Researcher: The target is a nonstructural protein, or one domain of it: MTQTLYSIYDSVSQLHTAPAPFVNEATAIRSFANLINNDDSPYAINYRDYSLFRIGEWKDSAGTVTPFPAPEFVVSGRDVLQRGDEEDVRNSI

The starting binder is an antibody Fv: VH: EVKLVESGGGLVQPGGSLSLSCAASGFTFSNYRMTWVRQPPGKALEWLALILSPKLGSTTEYSASVKGRFTISRDNSQSILYLQMNALRAEDSATYYCTREDYFIKTFAYWGQGTTLTVSS VL: DIQMTQSPASLSVSVGETVTITCRATKNISYGVAWYQQKQGRSPQLLVYAASKLVDGVPSRFSGSGSGTQFSLRINSLQSEDFGNYYCQHDYSRPETFGGGTKLEIK

Predicted structure:
Amino acid sequence: MTQTLYSIYDSVSQLHTAPAPFVNEATAIRSFANLINNDDSPYAINYRDYSLFRIGEWKDSAGTVTPFPAPEFVVSGRDVLQRGDEEDVRNSI
Amino acid sequence: EVKLVESGGGLVQPGGSLSLSCAASGFTFSNYRMTWVRQPPGKALEWLALILSPKLGSTTEYSASVKGRFTISRDNSQSILYLQMNALRAEDSATYYCTREDYFIKTFAYWGQGTTLTVSS
Amino acid sequence: DIQMTQSPASLSVSVGETVTITCRATKNISYGVAWYQQKQGRSPQLLVYAASKLVDGVPSRFSGSGSGTQFSLRINSLQSEDFGNYYCQHDYSRPETFGGGTKLEIK
Repeated sequence: MTQTLYSIYDSVSQLHTAPAPFVNEATAIRSFANLINNDDSPYAINYRDYSLFRIGEWKDSAGTVTPFPAPEFVVSGRDVLQRGDEEDVRNSI
Repeated sequence: EVKLVESGGGLVQPGGSLSLSCAASGFTFSNYRMTWVRQPPGKALEWLALILSPKLGSTTEYSASVKGRFTISRDNSQSILYLQMNALRAEDSATYYCTREDYFIKTFAYWGQGTTLTVSS
Repeated sequence: DIQMTQSPASLSVSVGETVTITCRATKNISYGVAWYQQKQGRSPQLLVYAASKLVDGVPSRFSGSGSGTQFSLRINSLQSEDFGNYYCQHDYSRPETFGGGTKLEIK
């Protein structure tokens, strides 16, 4: 099986997280959005600093990684944040 | 190399309509939110509208100054951003820019050359 | 929406002088400020991001500073090509609004 590897880039540290494989991009975006929108997640507090990238492919049958020529931007934390009433409730404490 | 080219500006009477376009190249257009910014002659830059990527439902937001009159849209197959402008007023006279963020640095790094709208009677 | 109050609105100065332009946000925006230069008839060009980080190729006489609600752009030893308009912008939240601008003119 070949899966795409995704990492989260932190613009403050200028580092990517360790990459994780996903079966498709929609599941990677969902996972990232859940991290951004989970009030208990450190990603939720500083969501503006994080972006999701795709960096290569993982083949589990061979144990091999094939990198892309460069990391490819997928989505930003600012753009996956749910806004409005939920944000107001968080800020009211 | 990221490139943005605006077109469609011109002279329009008050109450008129005009559609601007922005041709994008050098990046995967459908991955990015896109933003329109305008600048009246001799005045400050004004954020106008954004449209999110289709991966996030192409959701739009507008400044209060244009909400209800302007419509941002995108053609992801042709890599073109649009701004439909209706009910134009003299204060809409400006140079209009499309712009894109660089997400490594979190700011608007890429700008087109602009296209100019003049609204006069 | 977050408002950015930029000052001064204009400066008339000579080549070789040092200038400071300031920007105040209505809300704590951490380091979420960018600075742009715009020459007559041209589109804006990014100089500084994250309040203090210089874009590659921008001369080292430019420096940004600040955090929270107060931010500054400093230009040491002003050169003739530095005259034009300067804008701050926040990238903290949507909409990413701009300051009112500073026109930097030769005395």

Numbering runs sequentially along each chain. What does the site look like?

Modeller: Structures and binding outcomes here all come from computer models, not measurements. Heavy-chain loops cover the target's strand residues Tyr9, Phe53, Phe73 and Val75. Both chains reach its charged helical residues, including Arg48, Asp49, Arg78 and Asp79. Each trial is compared with the incumbent, the best design so far.

Researcher: Does heavy-chain phenylalanine 104 to tyrosine confer improved recognition of the target?

Modeller: No, predicted recognition is about the same. Either ring rests against the target's Tyr9 and Phe53, and the added hydroxyl finds no hydrogen-bond partner there. Phe104 stays.

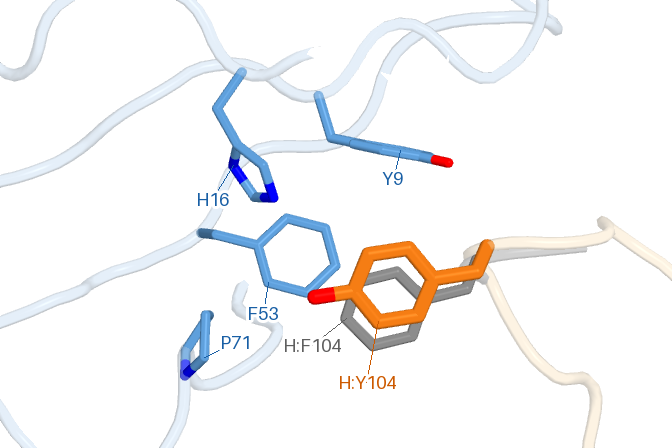
Heavy-chain phenylalanine 104 to tyrosine by Tyr9 and Phe53, with the old side chain gray, the new orange and target residues blue. The close-ups each come from a single predicted structure, whose polar contacts are dashed; some don't hold up in repeat predictions, and the text doesn't count them.

Researcher: Do heavy-chain asparagine 31 to arginine, tyrosine 32 to asparagine and leucine 56 to tryptophan together compromise recognition?

Modeller: Yes, severely, by prediction, so they are dropped. Asn31 and Tyr32 normally engage the target's Phe73, while Leu56 lies against its Val75, Asp79 and Val80. The variant cannot be placed reliably, and no single substitution can be blamed.

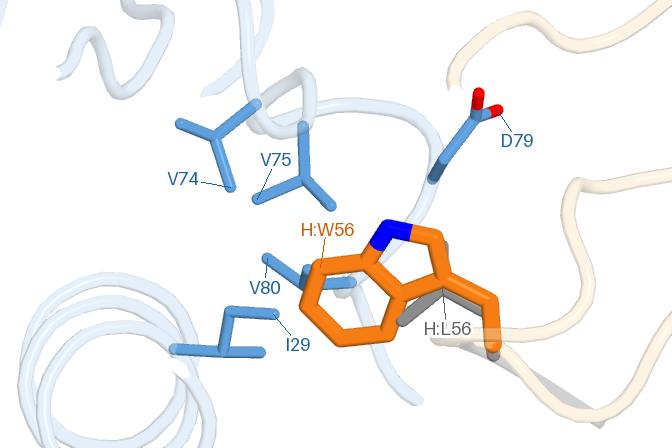
Heavy-chain leucine 56 to tryptophan, overlaid on the earlier pose near target Val75, Asp79 and Val80.

Researcher: Is the interaction likely to be reinforced by heavy-chain phenylalanine 104 to histidine?

Modeller: Yes, it is predicted to be reinforced, and this becomes the incumbent. His104 trades packing on the target's Tyr9 and Phe53 for a hydrogen bond to Tyr9 and contact with Gln14. Neighbouring heavy-chain Tyr103 now also reaches Tyr9. A smaller ring with polar nitrogens seems to fit this spot better than phenylalanine or tyrosine.

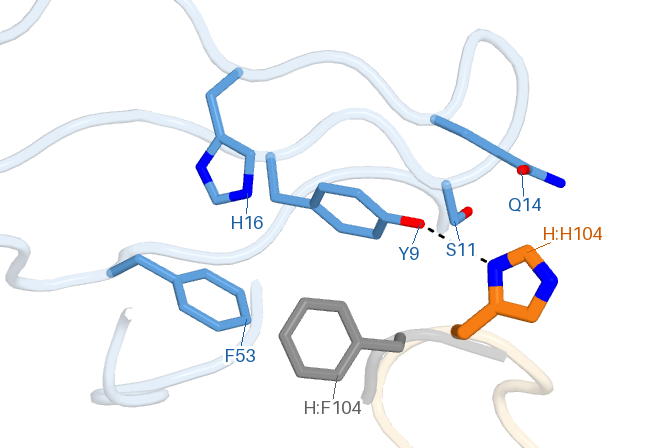
Heavy-chain phenylalanine 104 to histidine, with target Tyr9, Gln14 and Phe53.

Researcher: Would heavy-chain leucine 56 to tyrosine tighten or loosen the grip?

Modeller: Loosen it greatly, the models predict. Leucine's fit against the target's Val75, Asp79 and Val80 gives way to no dependable pose. The rigid ring may be too bulky, and Leu56 stays.

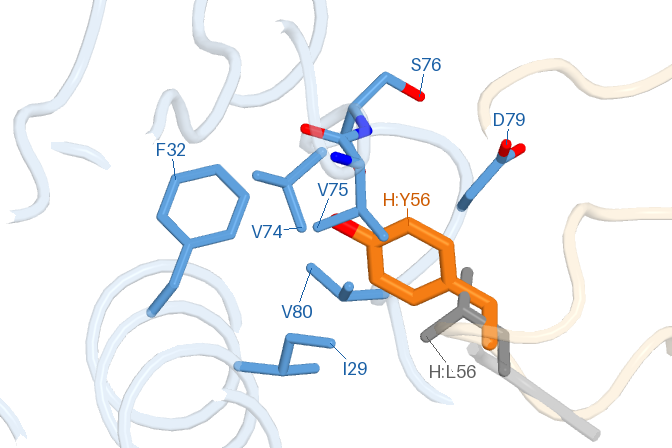
Heavy-chain leucine 56 to tyrosine, overlaid on the earlier pose near target Val75, Asp79 and Val80.

Researcher: Take heavy-chain asparagine 31 to tyrosine, glutamate 101 to tryptophan and tyrosine 103 to asparagine, plus light-chain aspartate 91 to glutamine. Would that variant bind less well than the incumbent?

Modeller: Yes, it is expected to bind far less well, and is discarded. In the incumbent, Asn31 hydrogen-bonds to the target's Phe73 backbone, Tyr103 covers its aromatic patch, and Glu101 and Asp91 engage its Arg78. No convincing complex remains. Removing acids near that arginine could be costly, but the effects cannot be separated.

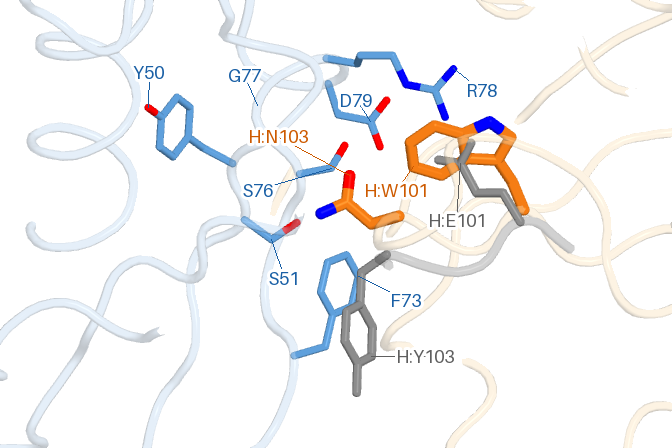
Heavy-chain tyrosine 103 to asparagine and glutamate 101 to tryptophan, overlaid on the earlier pose near target Phe73 and Arg78.

Researcher: Does light-chain arginine 94 to leucine improve binding?

Modeller: No, predicted binding is worse, so Arg94 stays. Leucine removes a positive charge near the target's Arg83, which sounds helpful, but it only grazes that residue. Heavy-chain Leu52 loses the target's Asp79 and light-chain Asp91 loses its Arg78, although heavy-chain Arg33 and Lys106 gain contacts. These shifts offer no clear explanation.

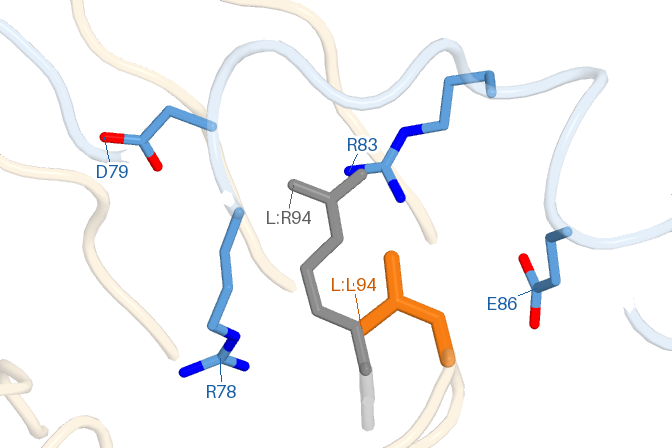
Light-chain arginine 94 to leucine, with target Arg78, Asp79 and Arg83.

Researcher: Do heavy-chain leucine 52 to glutamate and lysine 55 to serine, with light-chain serine 93 to aspartate, confer improved recognition?

Modeller: No, predicted recognition worsens sharply, with no trustworthy pose, and the incumbent stands. Lys55 forms a salt bridge with the target's Glu25, which serine cannot. The new acids also replace residues near its Asp79 and Glu86, so repulsion may contribute.

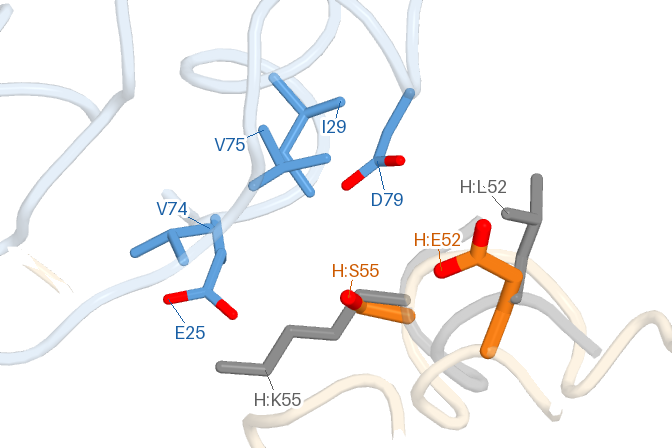
Heavy-chain lysine 55 to serine and leucine 52 to glutamate, with target Glu25 and Asp79.

Researcher: Does heavy-chain tyrosine 103 to histidine compromise recognition?

Modeller: Yes, modelled recognition suffers, and Tyr103 is kept. Histidine still lies against the target's Phe53 and Phe73 but no longer reaches Tyr9. Its more polar ring may be a poorer partner for those phenylalanines.

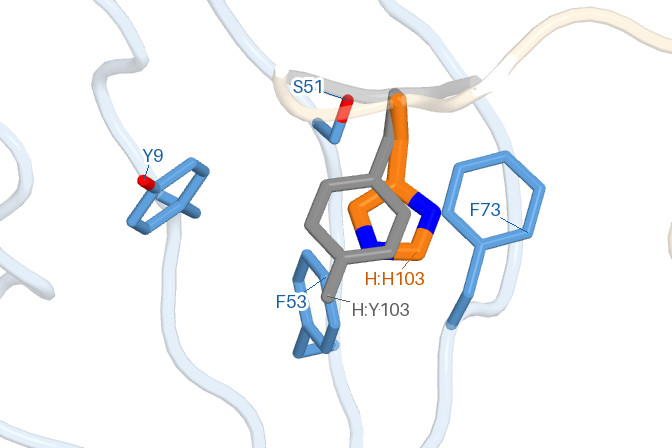
Heavy-chain tyrosine 103 to histidine, with target Tyr9, Phe53 and Phe73.

Researcher: Is the interaction likely to be reinforced by heavy-chain leucine 56 to aspartate?

Modeller: No, it is predicted to be badly undermined, and is rejected. The pose becomes uncertain. Where leucine offers a nonpolar surface, aspartate would put a charge against the target's valines and beside its like-charged Asp79.

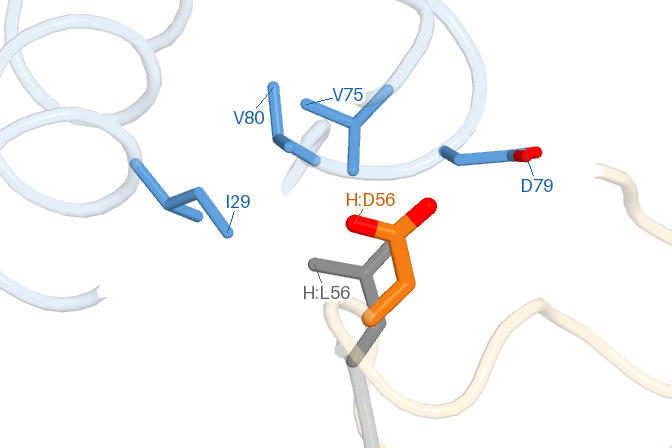
Heavy-chain leucine 56 to aspartate, overlaid on the earlier pose near target Val75, Asp79 and Val80.

Researcher: Would heavy-chain leucine 56 to glutamine tighten or loosen the grip?

Modeller: The prediction is a much looser grip, again without a settled pose. Glutamine is uncharged and near leucine's size, so bulk and charge cannot be the whole story. The target's Val75 and Val80 appear to want a compact, nonpolar partner. Leu56 remains.

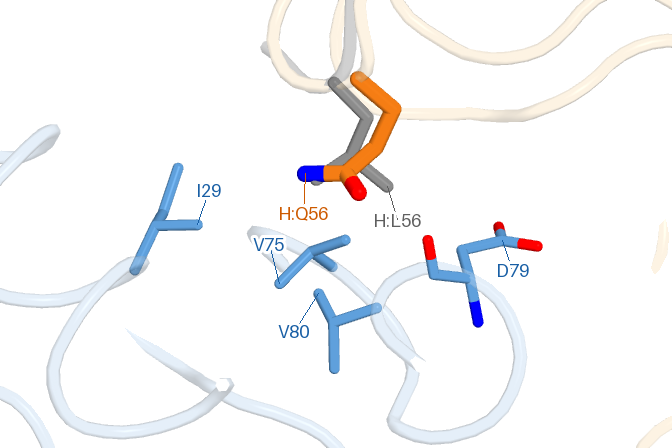
Heavy-chain leucine 56 to glutamine, with target Val75, Asp79 and Val80.

Researcher: Would the heavy-chain tyrosine 32 to serine variant bind less well than the incumbent?

Modeller: Yes, far less well in the models, so it is set aside. Tyrosine lies against the target's Phe73, while serine makes no lasting contact. Heavy-chain Tyr103 and His104 also lose their hold on the target's Tyr9, and Lys106 its salt bridge to Asp49. The ring at 32 may therefore help seat the neighbouring CDR-H3 loop.

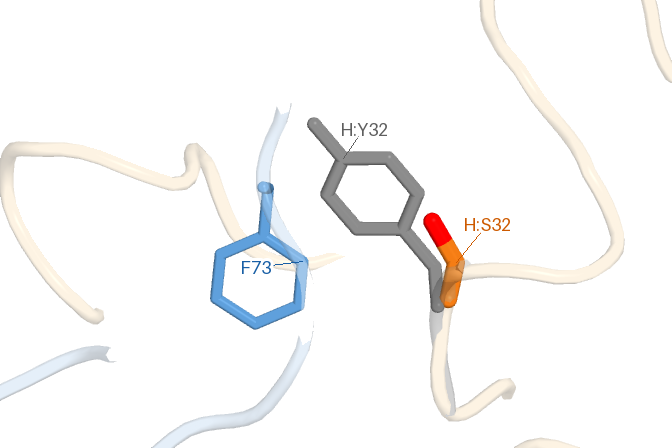
Heavy-chain tyrosine 32 to serine, with target Phe73.

Researcher: Do heavy-chain tyrosine 103 to proline and lysine 106 to asparagine, with light-chain lysine 53 to arginine, improve binding?

Modeller: Yes, predicted binding improves, and all three enter the incumbent. Pro103 keeps nonpolar contact with the target's Phe53 and Phe73. Asn106 gives up lysine's salt bridge to Asp49 but hydrogen-bonds to the target's Ser11 and Arg48 backbone. Arg53 reaches the backbone of its Val12, where lysine has no steady partner.

The credit cannot be divided. Still, Pro103 misses Tyr9 and His104 loses its hydrogen bond there, so neither contact looks essential.

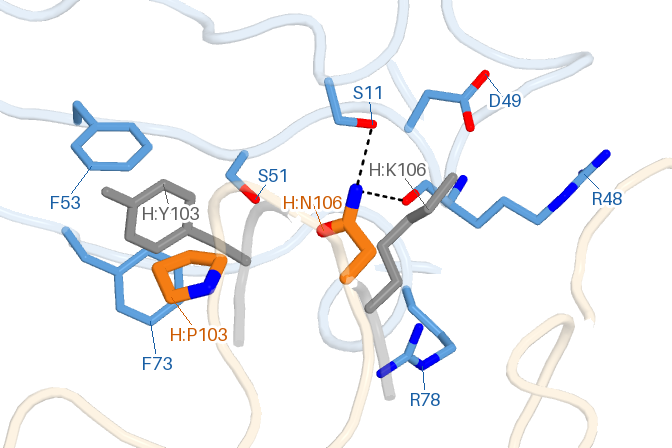
Heavy-chain lysine 106 to asparagine and tyrosine 103 to proline, with target Ser11, Arg48, Asp49, Phe53 and Phe73.

Researcher: Do heavy-chain asparagine 31 to aspartate, tyrosine 32 to phenylalanine and phenylalanine 108 to leucine, with light-chain glycine 32 to tyrosine, confer improved recognition?

Modeller: Yes, computed recognition improves, and all four carry forward. Asp31 exchanges a hydrogen bond to the target's Phe73 backbone for a salt bridge with its Arg54. Phe32 keeps a ring on Phe73, suggesting the hydroxyl is dispensable. Leu108 loses only a glancing contact with the target's Arg78.

Where glycine hardly reaches, light-chain Tyr32 lies across the target's Arg48 and Asp49 and hydrogen-bonds to the latter. That and the new charge pair are plausible contributors, though neither is tested alone.

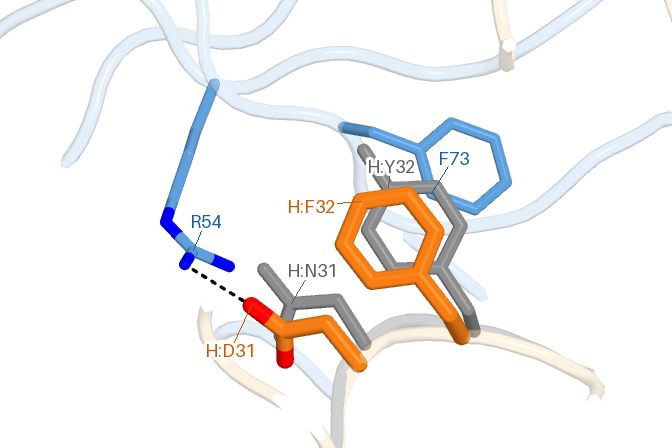
Heavy-chain asparagine 31 to aspartate and tyrosine 32 to phenylalanine, with target Arg54 and Phe73.

Researcher: Do heavy-chain arginine 33 to alanine and lysine 55 to arginine, with light-chain aspartate 91 to glutamate, compromise recognition?

Modeller: No, predicted recognition is essentially unaffected, and the incumbent stays. Ala33 forfeits a salt bridge with the target's Asp79 but removes a like charge near its Arg78. Arg55 keeps the bridge to the target's Glu25 and adds a hydrogen bond to its Phe73 backbone, while heavy-chain Asp31 loses Arg54. Either acid at 91 only brushes the target. Gains and losses may cancel.

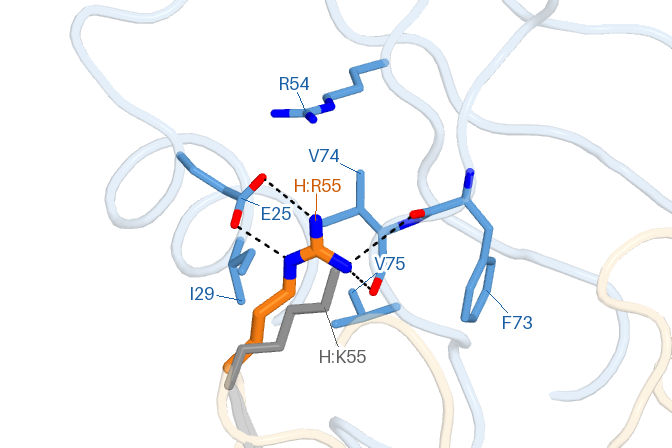
Heavy-chain lysine 55 to arginine, with target Glu25, Arg54, Phe73 and Val74.

Researcher: Is the interaction likely to be reinforced by heavy-chain leucine 56 to arginine and histidine 104 to valine, with light-chain tyrosine 31 to histidine?

Modeller: No, the models have it greatly undermined, and none is kept. Val104 retains the target's Tyr9 but loses Phe53, while His31 preserves the hydrogen bond to its Asp49. Arg56 still touches the target's Val75 and Asp79 and adds Val80, but heavy-chain Leu52 and Lys55 lose packing. A charge beside the valines would fit the other losses at 56, though it is not isolated here.

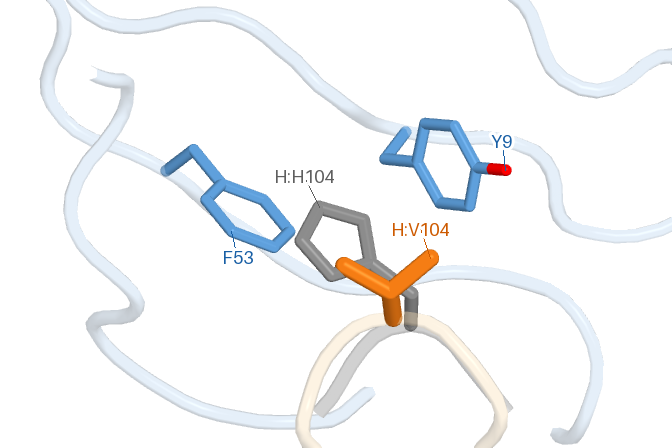
Heavy-chain histidine 104 to valine, with target Tyr9 and Phe53.

Researcher: Which design is best overall?

Modeller: It has heavy-chain Asp31, Phe32, Pro103, His104, Asn106 and Leu108, with light-chain Tyr32 and Arg53. It is predicted to bind far better than the start, with a confidently modelled interface: VH: EVKLVESGGGLVQPGGSLSLSCAASGFTFSDFRMTWVRQPPGKALEWLALILSPKLGSTTEYSASVKGRFTISRDNSQSILYLQMNALRAEDSATYYCTREDPHINTLAYWGQGTTLTVSS VL: DIQMTQSPASLSVSVGETVTITCRATKNISYYVAWYQQKQGRSPQLLVYAASRLVDGVPSRFSGSGSGTQFSLRINSLQSEDFGNYYCQHDYSRPETFGGGTKLEIK

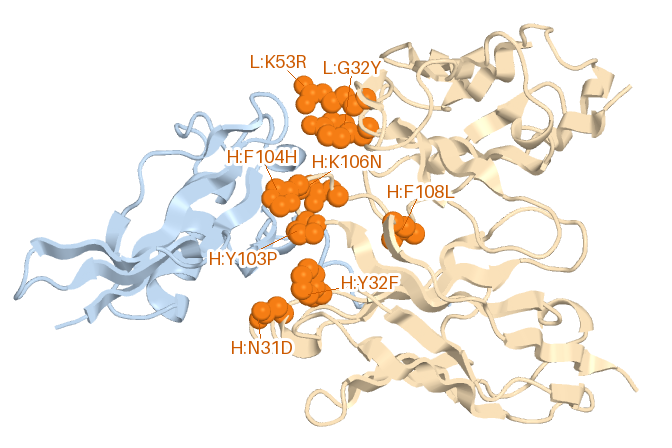
The final complex, with the target pale blue, the binder pale orange and side chains that differ from the start as orange spheres.

Researcher: What does this target want from a binder?

Modeller: The clearest predicted preferences are in the heavy chain: leucine at 56 against the target's Val75, an aromatic ring at 32 on its Phe73, and histidine at 104 by its Tyr9 and Phe53.

With less direct evidence, the predictions favor complementary charges: heavy-chain Asp31 for the target's Arg54, a base at heavy-chain 55 for Glu25, heavy-chain Glu101 and light-chain Glu96 for Arg78, and light-chain Arg94 for Asp79. As groups, they also favor heavy-chain Pro103 and Asn106 with light-chain Arg53, and the set placing light-chain Tyr32 over the target's Arg48 and Asp49.

They disfavor bulky, polar or charged replacements at heavy-chain 56, losing the ring at heavy-chain 32, histidine at heavy-chain 103 and leucine at light-chain 94.